# Reshaping a nanobody around a zinc ribbon protein

An arginine sits in a loop of the target, a TFIIB-type zinc ribbon-containing protein from Spirochaetia, offering a binder a positive charge, a long side chain and a stretch of backbone. Around it lie aromatic residues and several acidic ones. A nanobody (VHH) directed at this site was altered one mutant at a time, each built on the best so far, called the working design. All structures and changes in binding described here were predicted by computer, and none was measured.

Target sequence: MSGGQNVKSVRIWRTLNVDEVKEQTMLIEDLYGFCGNCRAVGLNYLTDAACKECGTQFKYLASKLKDPAEIGKILNRIKKEGLSYQLIDRDHFERASAHDAVNKLFG

Starting nanobody: QVQLQESGGGLVQAGGSLRLSCAASGNISSIASAGWYRQAPGKEREFVAGIWSGRTRYADSVKGRFTISRDNAKNTVYLQMNSLKPEDTAVYYCAAVLDGPFSLYWGQGTQVTVSS

Folding the sequences together gives this model.
């Protein structure tokens, strides 16, 4: 049941604090990514459960989720290594993060 | 819209040098962190070099031969590649995370071919 949630985008803006999600997110392409907290480069989600630079623990992987084959590849790697990331749609998260930044300026 | 455009690729003999550039343009152009990745035919994309907050990181295979740098005034990131080997042949991609909202961009890639 929870594995099926990782195939589809998570609507993080409705249930979670955007800043806390961002700080625990790696933005990924295939195997590699960027730390959402400190912007460190060259992380690998299979070996870097925490950021090598700032120490944040990664809970989320933000990826372009357009190709079911690529989604399956990421999920299979995660399952094979016994890791428990949640996949989130990078486009949706980027929009939610942008709306939150605007809201904080007004509010 | 933000666009990343790589340039500087080409054909070079082993032992030679190339300098790749990655220019960010568009409405929001401040780069917080950037990296170079490469993908050879039939292989997975791999990390080459990264730069953020005054720090750098290199893949072991390129340490001492490649240097990443940036020019903040031009919103441009560079990869100086020296002592090139045929194994460095790949399409090189630039990626960047911009300041402000959590946003990741990729370039379209530039071909580097190192002949023996």
């Amino acid at each position: 049941m929870s594995g099926g949630q990782n195939v589809k985008s998570v609507r993080i803006w409705r249930t979670l604090n955007v800043d806390e999600v961002k700080e625990q997110t790696m933005l990924i392409e295939d195997l590699y990514g960027f730390c959402g907290n400190c912007r460190a480069v060259g992380l690998n989600y299979l070996t870097d459960a925490a950021c090598k630079e700032c120490g944040t623990q990664f809970k989320y992987l933000a990826s372009k989720l357009k190709d079911p084959a690529e989604i399956g590849k990421i999920l299979n790697r995660i399952k094979k290594e016994g890791l428990s990331y949640q996949l989130i749609d990078r486009d949706h998260f980027e929009r939610a993060s942008a709306h939150d930044a605007v809201n904080k300026l007004f509010g | 819209q933000v666009q990343l455009q790589e340039s500087g690729g080409g054909l070079v003999q082993a032992g030679g040098s190339l300098r790749l550039s990655c220019a960010a343009s568009g409405n929001i152009s401040s780069i917080a962190s950037a990296g170079w990745y490469r993908q050879a035919p039939g292989k997975e994309r791999e990390f080459v070099a990264g730069i953020w907050s005054g720090r750098t990181r290199y893949a072991d295979s390129v340490k001492g031969r490649f240097t990443i740098s940036r020019d903040n005034a031009k919103n441009t990131v560079y990869l100086q590649m020296n002592s090139l080997k045929p194994e460095d042949t790949a399409v090189y991609y630039c990626a960047a995370v911009l300041d402000g909202p959590f946003s990741l961009y990729w370039g379209q890639g530039t071909q580097v071919t190192v002949s023996s």

Residues are numbered sequentially along each chain, not by an antibody scheme.

## 1. F102→S

The nanobody's F102, in CDR3, rested against target residues K22, T25, L27, G36 and F93. With serine there, predicted binding was much weaker, and the mutant could not be placed reliably on the target. A small polar side chain probably could not cover the largely nonpolar patch that the ring had occupied. F102 stayed.

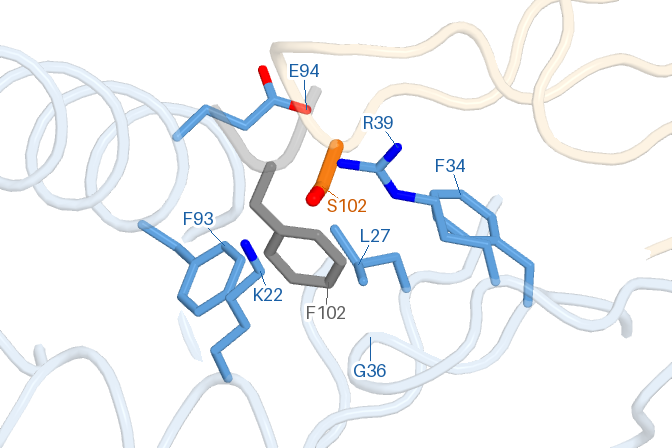
F102→S near target L27, F34 and F93, with the old side chain in gray, the new one in orange and target residues in blue. Throughout, dashed lines are the polar contacts of just the one model drawn; the description keeps to bonds found in a majority of the models.

## 2. W52→R

In CDR2, W52 lay across the target loop at R39, A40, V41 and E53. Arginine made predicted binding stronger, and this mutant became the working design.

R52 contacted target C38 and A40 and formed a salt bridge with E53, while the nanobody's R55 gave up its own bridge to that glutamate. Nanobody Y37, F47 and L98 gained hydrogen bonds to target G42, Y32 and R39, respectively. Arginine likely suited the spot because its stem could lie along the loop while its tip paired with the acid.

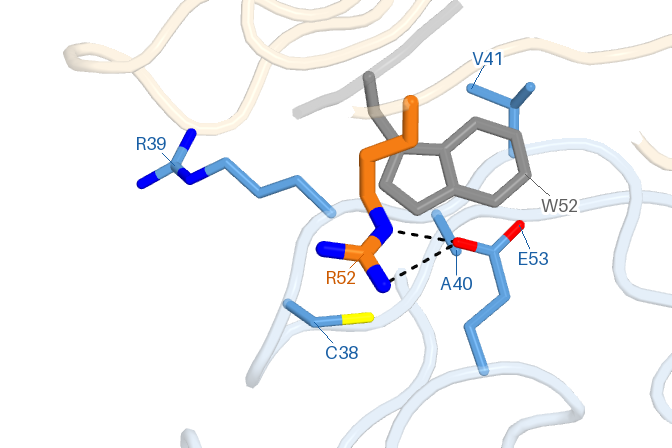
W52→R beside target C38, R39, A40, V41 and E53.

## 3. G50→L

G50, in CDR2, only grazed target V41. Leucine in its place left predicted binding much weaker, so glycine was kept.

L50 did reach target A40, V41 and E53, but the nanobody's framework residue F47 lost its contact with V41 and its backbone hydrogen bond to Y32. The added bulk seems to have disturbed a neighbor's fit, so new contacts need not mean a better interface.

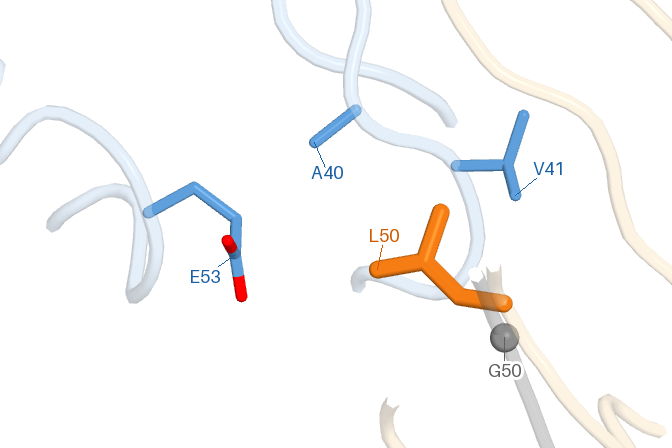
G50→L next to target A40, V41 and E53.

## 4. S33→I + V97→M + S103→T

S33 in CDR1 hydrogen-bonded to the backbone of target R39. In CDR3, V97 leaned on target F34 and R39, and S103 brushed F34, K64, R90 and E94.

Predicted binding became much weaker, with no dependable arrangement of the complex, and the mutant was dropped. Larger side chains may have crowded the target's R39 loop, though no single swap could be blamed.

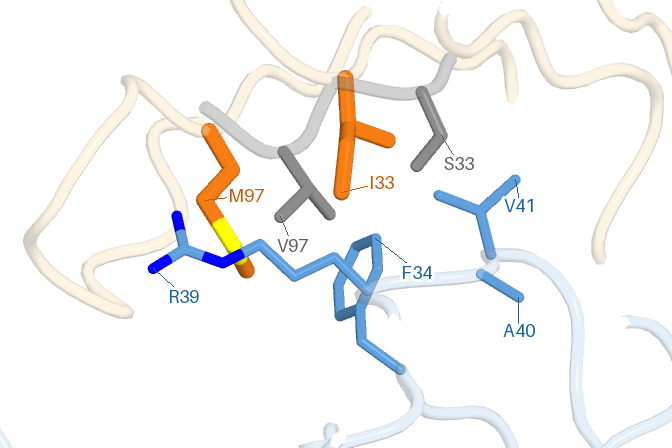
S33→I and V97→M with target F34, R39, A40 and V41.

## 5. S103→Y

Here the nanobody's S103, with its light contacts to target F34, K64, R90 and E94, was changed alone. Predicted binding was essentially unchanged, and serine remained.

Y103 merely skimmed target F34 and E94, while nanobody F47 and F102 lost contact with V41 and E94, respectively. The position apparently had room for a ring but little use for one.

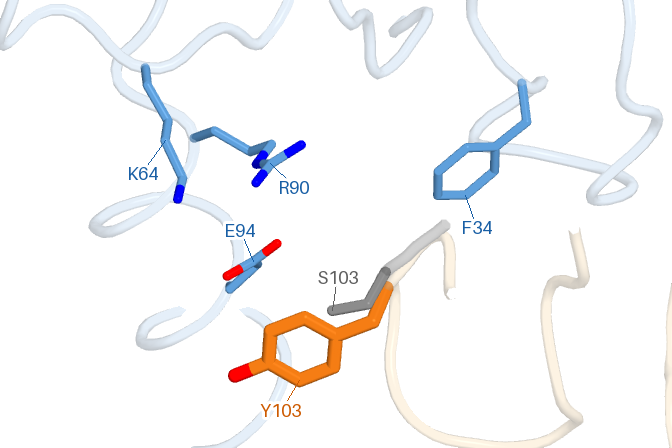
S103→Y among target F34, K64, R90 and E94.

## 6. A34→M + V97→T + D99→E

A34 in CDR1 sat at the edge of target V41. In CDR3, V97 contacted target F34 and R39, and D99 made a backbone hydrogen bond to R39. Together the swaps gave weaker predicted binding and were not retained.

The new residues kept those contacts, and T97 added a hydrogen bond to the R39 backbone. Elsewhere, nanobody R57 gained a bond to target G42, but F47 and P101 lost their bonds to Y32 and R39, and F102 left F34. These indirect losses may have outweighed the gains.

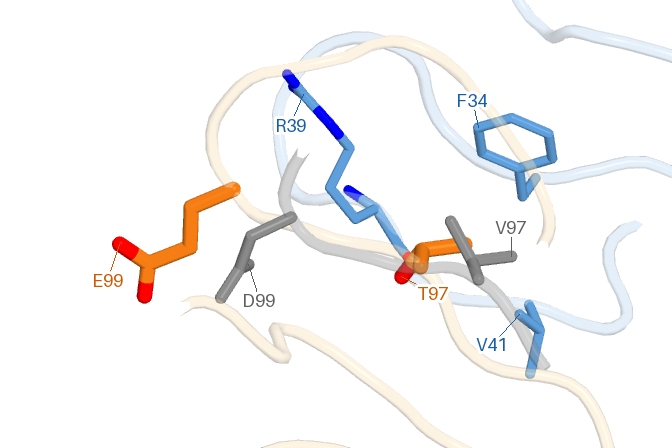
V97→T and D99→E near target F34, R39 and V41.

## 7. R55→K

R55, in CDR2, hydrogen-bonded to the backbone of target K52 and lay against E53. Lysine made no appreciable difference to predicted binding, and the working design kept its arginine.

K55 held no lasting contact with the target. R55's interactions therefore seemed dispensable, perhaps because nanobody R52 and R57 already paired with E53.

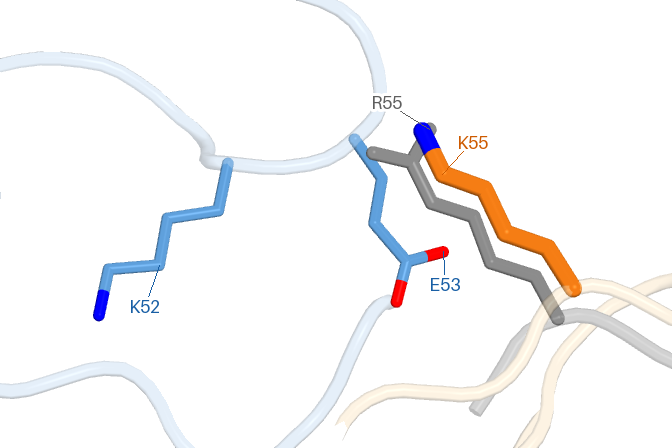
R55→K beside target K52 and E53.

## 8. G35→F

The nanobody's G35, at the end of CDR1, made only faint contact with target V41. Predicted binding was much weaker with phenylalanine, and no trustworthy binding position emerged.

Glycine, which was kept, probably left space that the close approach of the target loop required. A residue with few contacts can still be hard to replace.

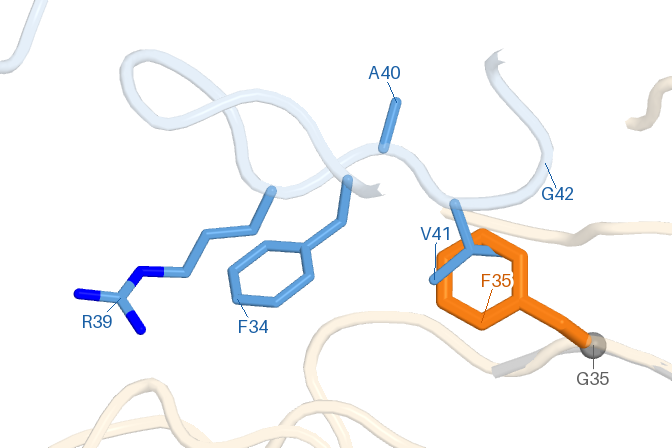
G35→F laid onto the earlier design's pose, with target F34, R39, A40, V41 and G42.

## 9. V97→Y

V97 in CDR3 was nestled against target F34 and R39. On its own, the swap to tyrosine led to much weaker predicted binding and was discarded.

Y97 kept both partners and reached target L27, and nanobody Y37, R52 and R55 gained interactions too. However, nanobody F47 and P101 lost their backbone bonds to target Y32 and R39, and F102 came away from F34. The ring may have forced its surroundings into a poorer fit, although the contacts alone did not explain so large a drop.

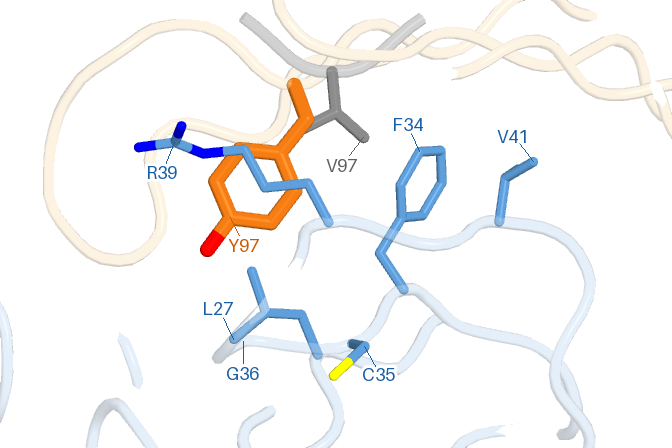
V97→Y with target L27, F34, R39 and V41.

## 10. R52→Y + R57→V + L98→E

In CDR2, R52 and R57 both formed salt bridges with target E53, and R57 also hydrogen-bonded to the V41 backbone. L98 in CDR3 made a backbone bond to target R39.

This mutant had much weaker predicted binding and no convincing placement, so it was set aside. Removing the positive charges facing E53 was a plausible cause, but the swaps' separate effects were unknown.

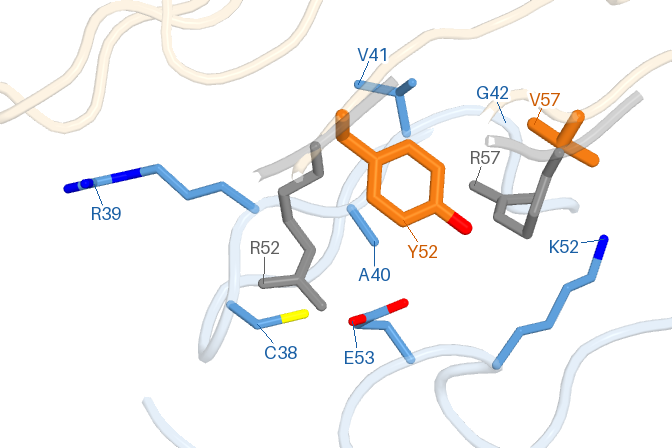
R52→Y and R57→V along target C38 to G42, K52 and E53.

## 11. R57→G

Besides bonding to the target's V41 backbone and E53, the nanobody's R57 lay against K52, a nearby like charge. Replacing it with glycine made predicted binding much weaker, and R57 stayed.

G57 had no persistent target contact, and nanobody F47 and P101 lost their backbone bonds to target Y32 and R39. Unlike R55, this arginine appeared to be an anchor, worth more than any repulsion from K52.

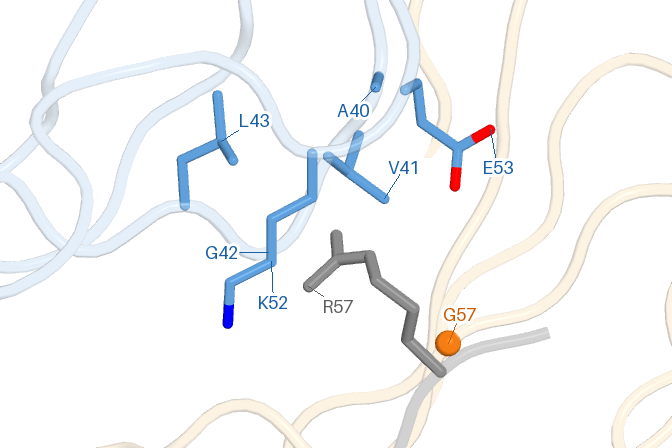
R57→G near target V41, G42, K52 and E53.

## 12. G50→N + G100→R + P101→A

G50 in CDR2 lightly touched target V41, while G100 and P101 in CDR3 each made a backbone hydrogen bond to target R39. The combination was predicted to bind more weakly and was not adopted.

N50 hydrogen-bonded to target E53 and the V41 backbone, but R100 and A101 only brushed R39. Nanobody F102 lost target K22, and F47 lost V41, as it had with leucine at position 50. Crowding there and a looser hold on R39 could both have contributed.

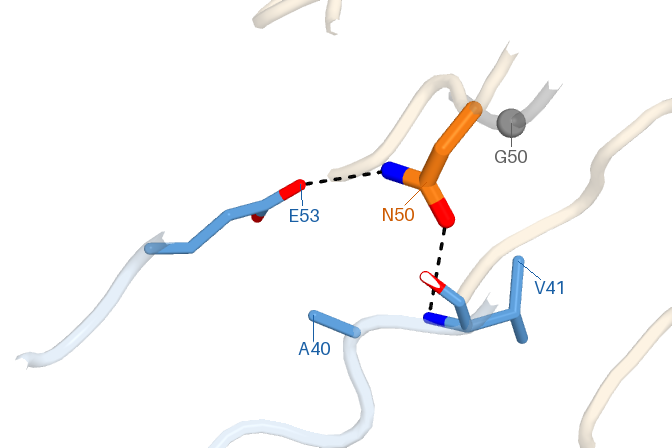
G50→N beside target A40, V41 and E53.

## 13. D99→N

D99 in CDR3 had formed a salt bridge with target R39 in the starting design, but now held it through a backbone hydrogen bond. With asparagine, predicted binding stayed about level, and D99 was retained.

N99 had only slight contact with R39, which suggested that neither the charge nor that bond contributed much in this setting.

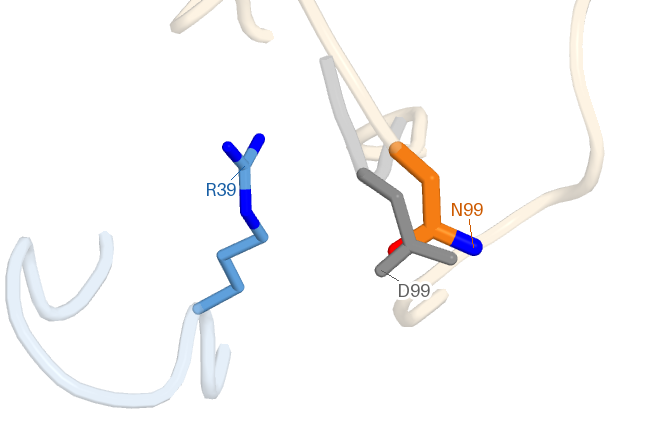
D99→N next to target R39.

## 14. S33→Y + G35→L + S103→N

In CDR1, S33 bonded to the backbone of target R39 and G35 skimmed V41. S103 in CDR3 loosely bordered target F34, K64, R90 and E94.

The result was much weaker predicted binding, with no reliable model of the complex, and none of the swaps was kept. Bulk at position 35 was a likely contributor, given the earlier phenylalanine, but Y33 or N103 might also have mattered.

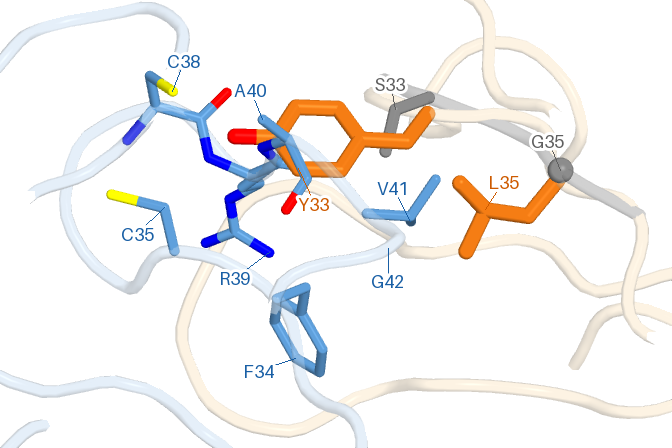
S33→Y and G35→L laid onto the earlier design's pose, with target F34, R39, A40 and V41.

## 15. I28→T + S103→R + L104→R

I28 in CDR1 had no regular contact with the target. In CDR3, S103 lay loosely near target E94 and its neighbors, and L104 rested on E29 and F34. Predicted binding grew stronger, and all three swaps entered the working design.

R103 formed a salt bridge with target E94. R104 bridged to E29 and D30, hydrogen-bonded to the Y32 backbone and kept the contact with F34, while T28 stayed clear of the target. Nanobody V97 reached target V41, though F47, P101 and F102 lost interactions with Y32, R39 and E94, respectively. Matching this acidic edge with positive charge probably drove the gain, but neither arginine was tested alone.

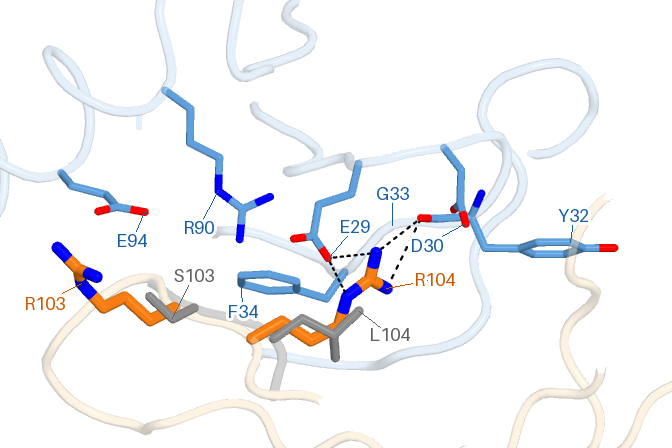
S103→R and L104→R with target E29, D30, Y32, F34 and E94.

## 16. S33→A + L98→K + G100→A

S33 in CDR1, along with L98 and G100 in CDR3, hydrogen-bonded to target R39, each bond involving backbone atoms. Weaker predicted binding followed, so the working design stood.

A33 still touched R39 but lacked the hydroxyl for a bond, and K98 and A100 fell out of steady contact. Nanobody R52 gained contact with R39 and D99 formed a salt bridge to it, while V97 lost target V41. The new bridge apparently could not make up for the lost hydrogen bonds.

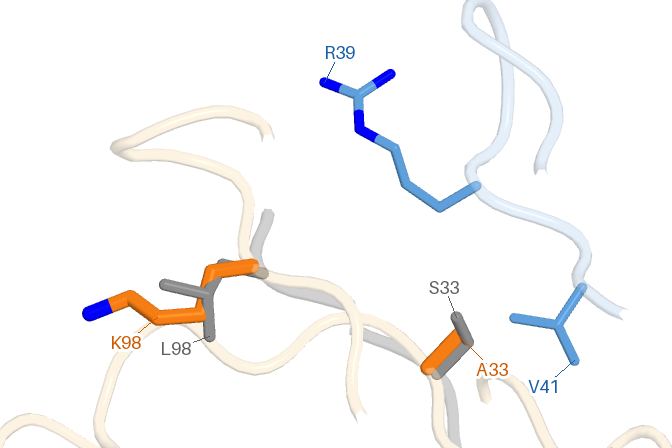
S33→A and L98→K near target R39 and V41.

## 17. P101→G

By this point P101, in CDR3, was only glancing off target R39. Glycine brought stronger predicted binding and was carried forward.

G101 made a backbone hydrogen bond to R39, and nanobody F102 regained target E94. In exchange, nanobody Y37, V97 and L98 lost interactions with target Y32, V41 and R39, respectively. Freed from proline's ring, the backbone may have turned more readily toward R39.

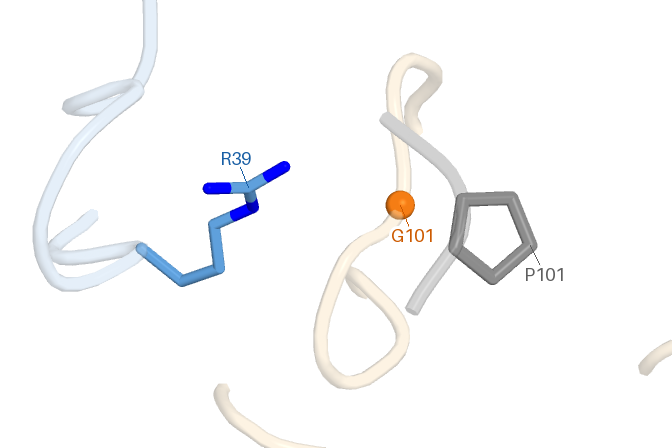
P101→G beside target R39.

## What this target wants from a binder

The best design overall carried I28→T + W52→R + P101→G + S103→R + L104→R. Its predicted binding was much stronger than that of the starting nanobody, and its interface was modelled with confidence.

Final nanobody: QVQLQESGGGLVQAGGSLRLSCAASGNTSSIASAGWYRQAPGKEREFVAGIRSGRTRYADSVKGRFTISRDNAKNTVYLQMNSLKPEDTAVYYCAAVLDGGFRRYWGQGTQVTVSS

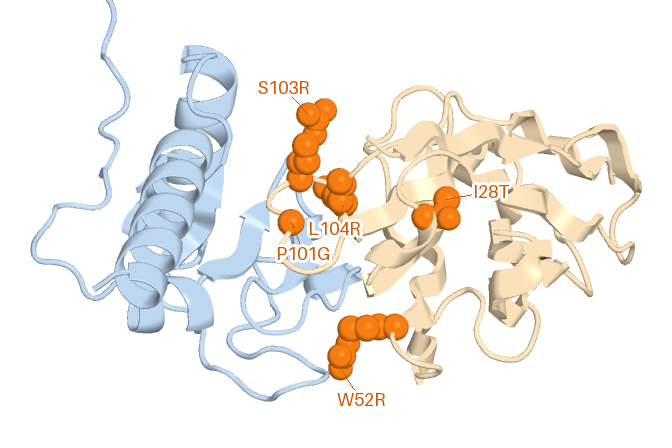
The whole final complex, with the target in pale blue, the nanobody in pale orange and side chains that differ from the start as orange spheres.

The predictions favored holding target R39 with hydrogen bonds, made by nanobody S33 and the backbones of G100 and G101, whereas an acid at position 99 appeared optional. They also favored arginines at nanobody positions 52 and 57, facing target E53, and the arginine pair at 103 and 104, along the acidic edge. Of that pair, R104 retained its contacts in the final model, with target D30, Y32 and F34.

Nonpolar contact came from nanobody F102 against target L27 and F93, and from the compact V97 against F34 and R39. The framework, never altered, also took part: F47 lay over target Y32, V41 and G42, E44 paired with K73 and R77, and W106 hydrogen-bonded to E29.

The predictions argued against shrinking nanobody F102 or R57, placing a large ring at 97, or replacing glycines 35 and 50 with bulky residues. On balance they favored long, positive side chains facing the target's acids, a ring on its nonpolar patch, and small residues where the R39 to V41 loop came close.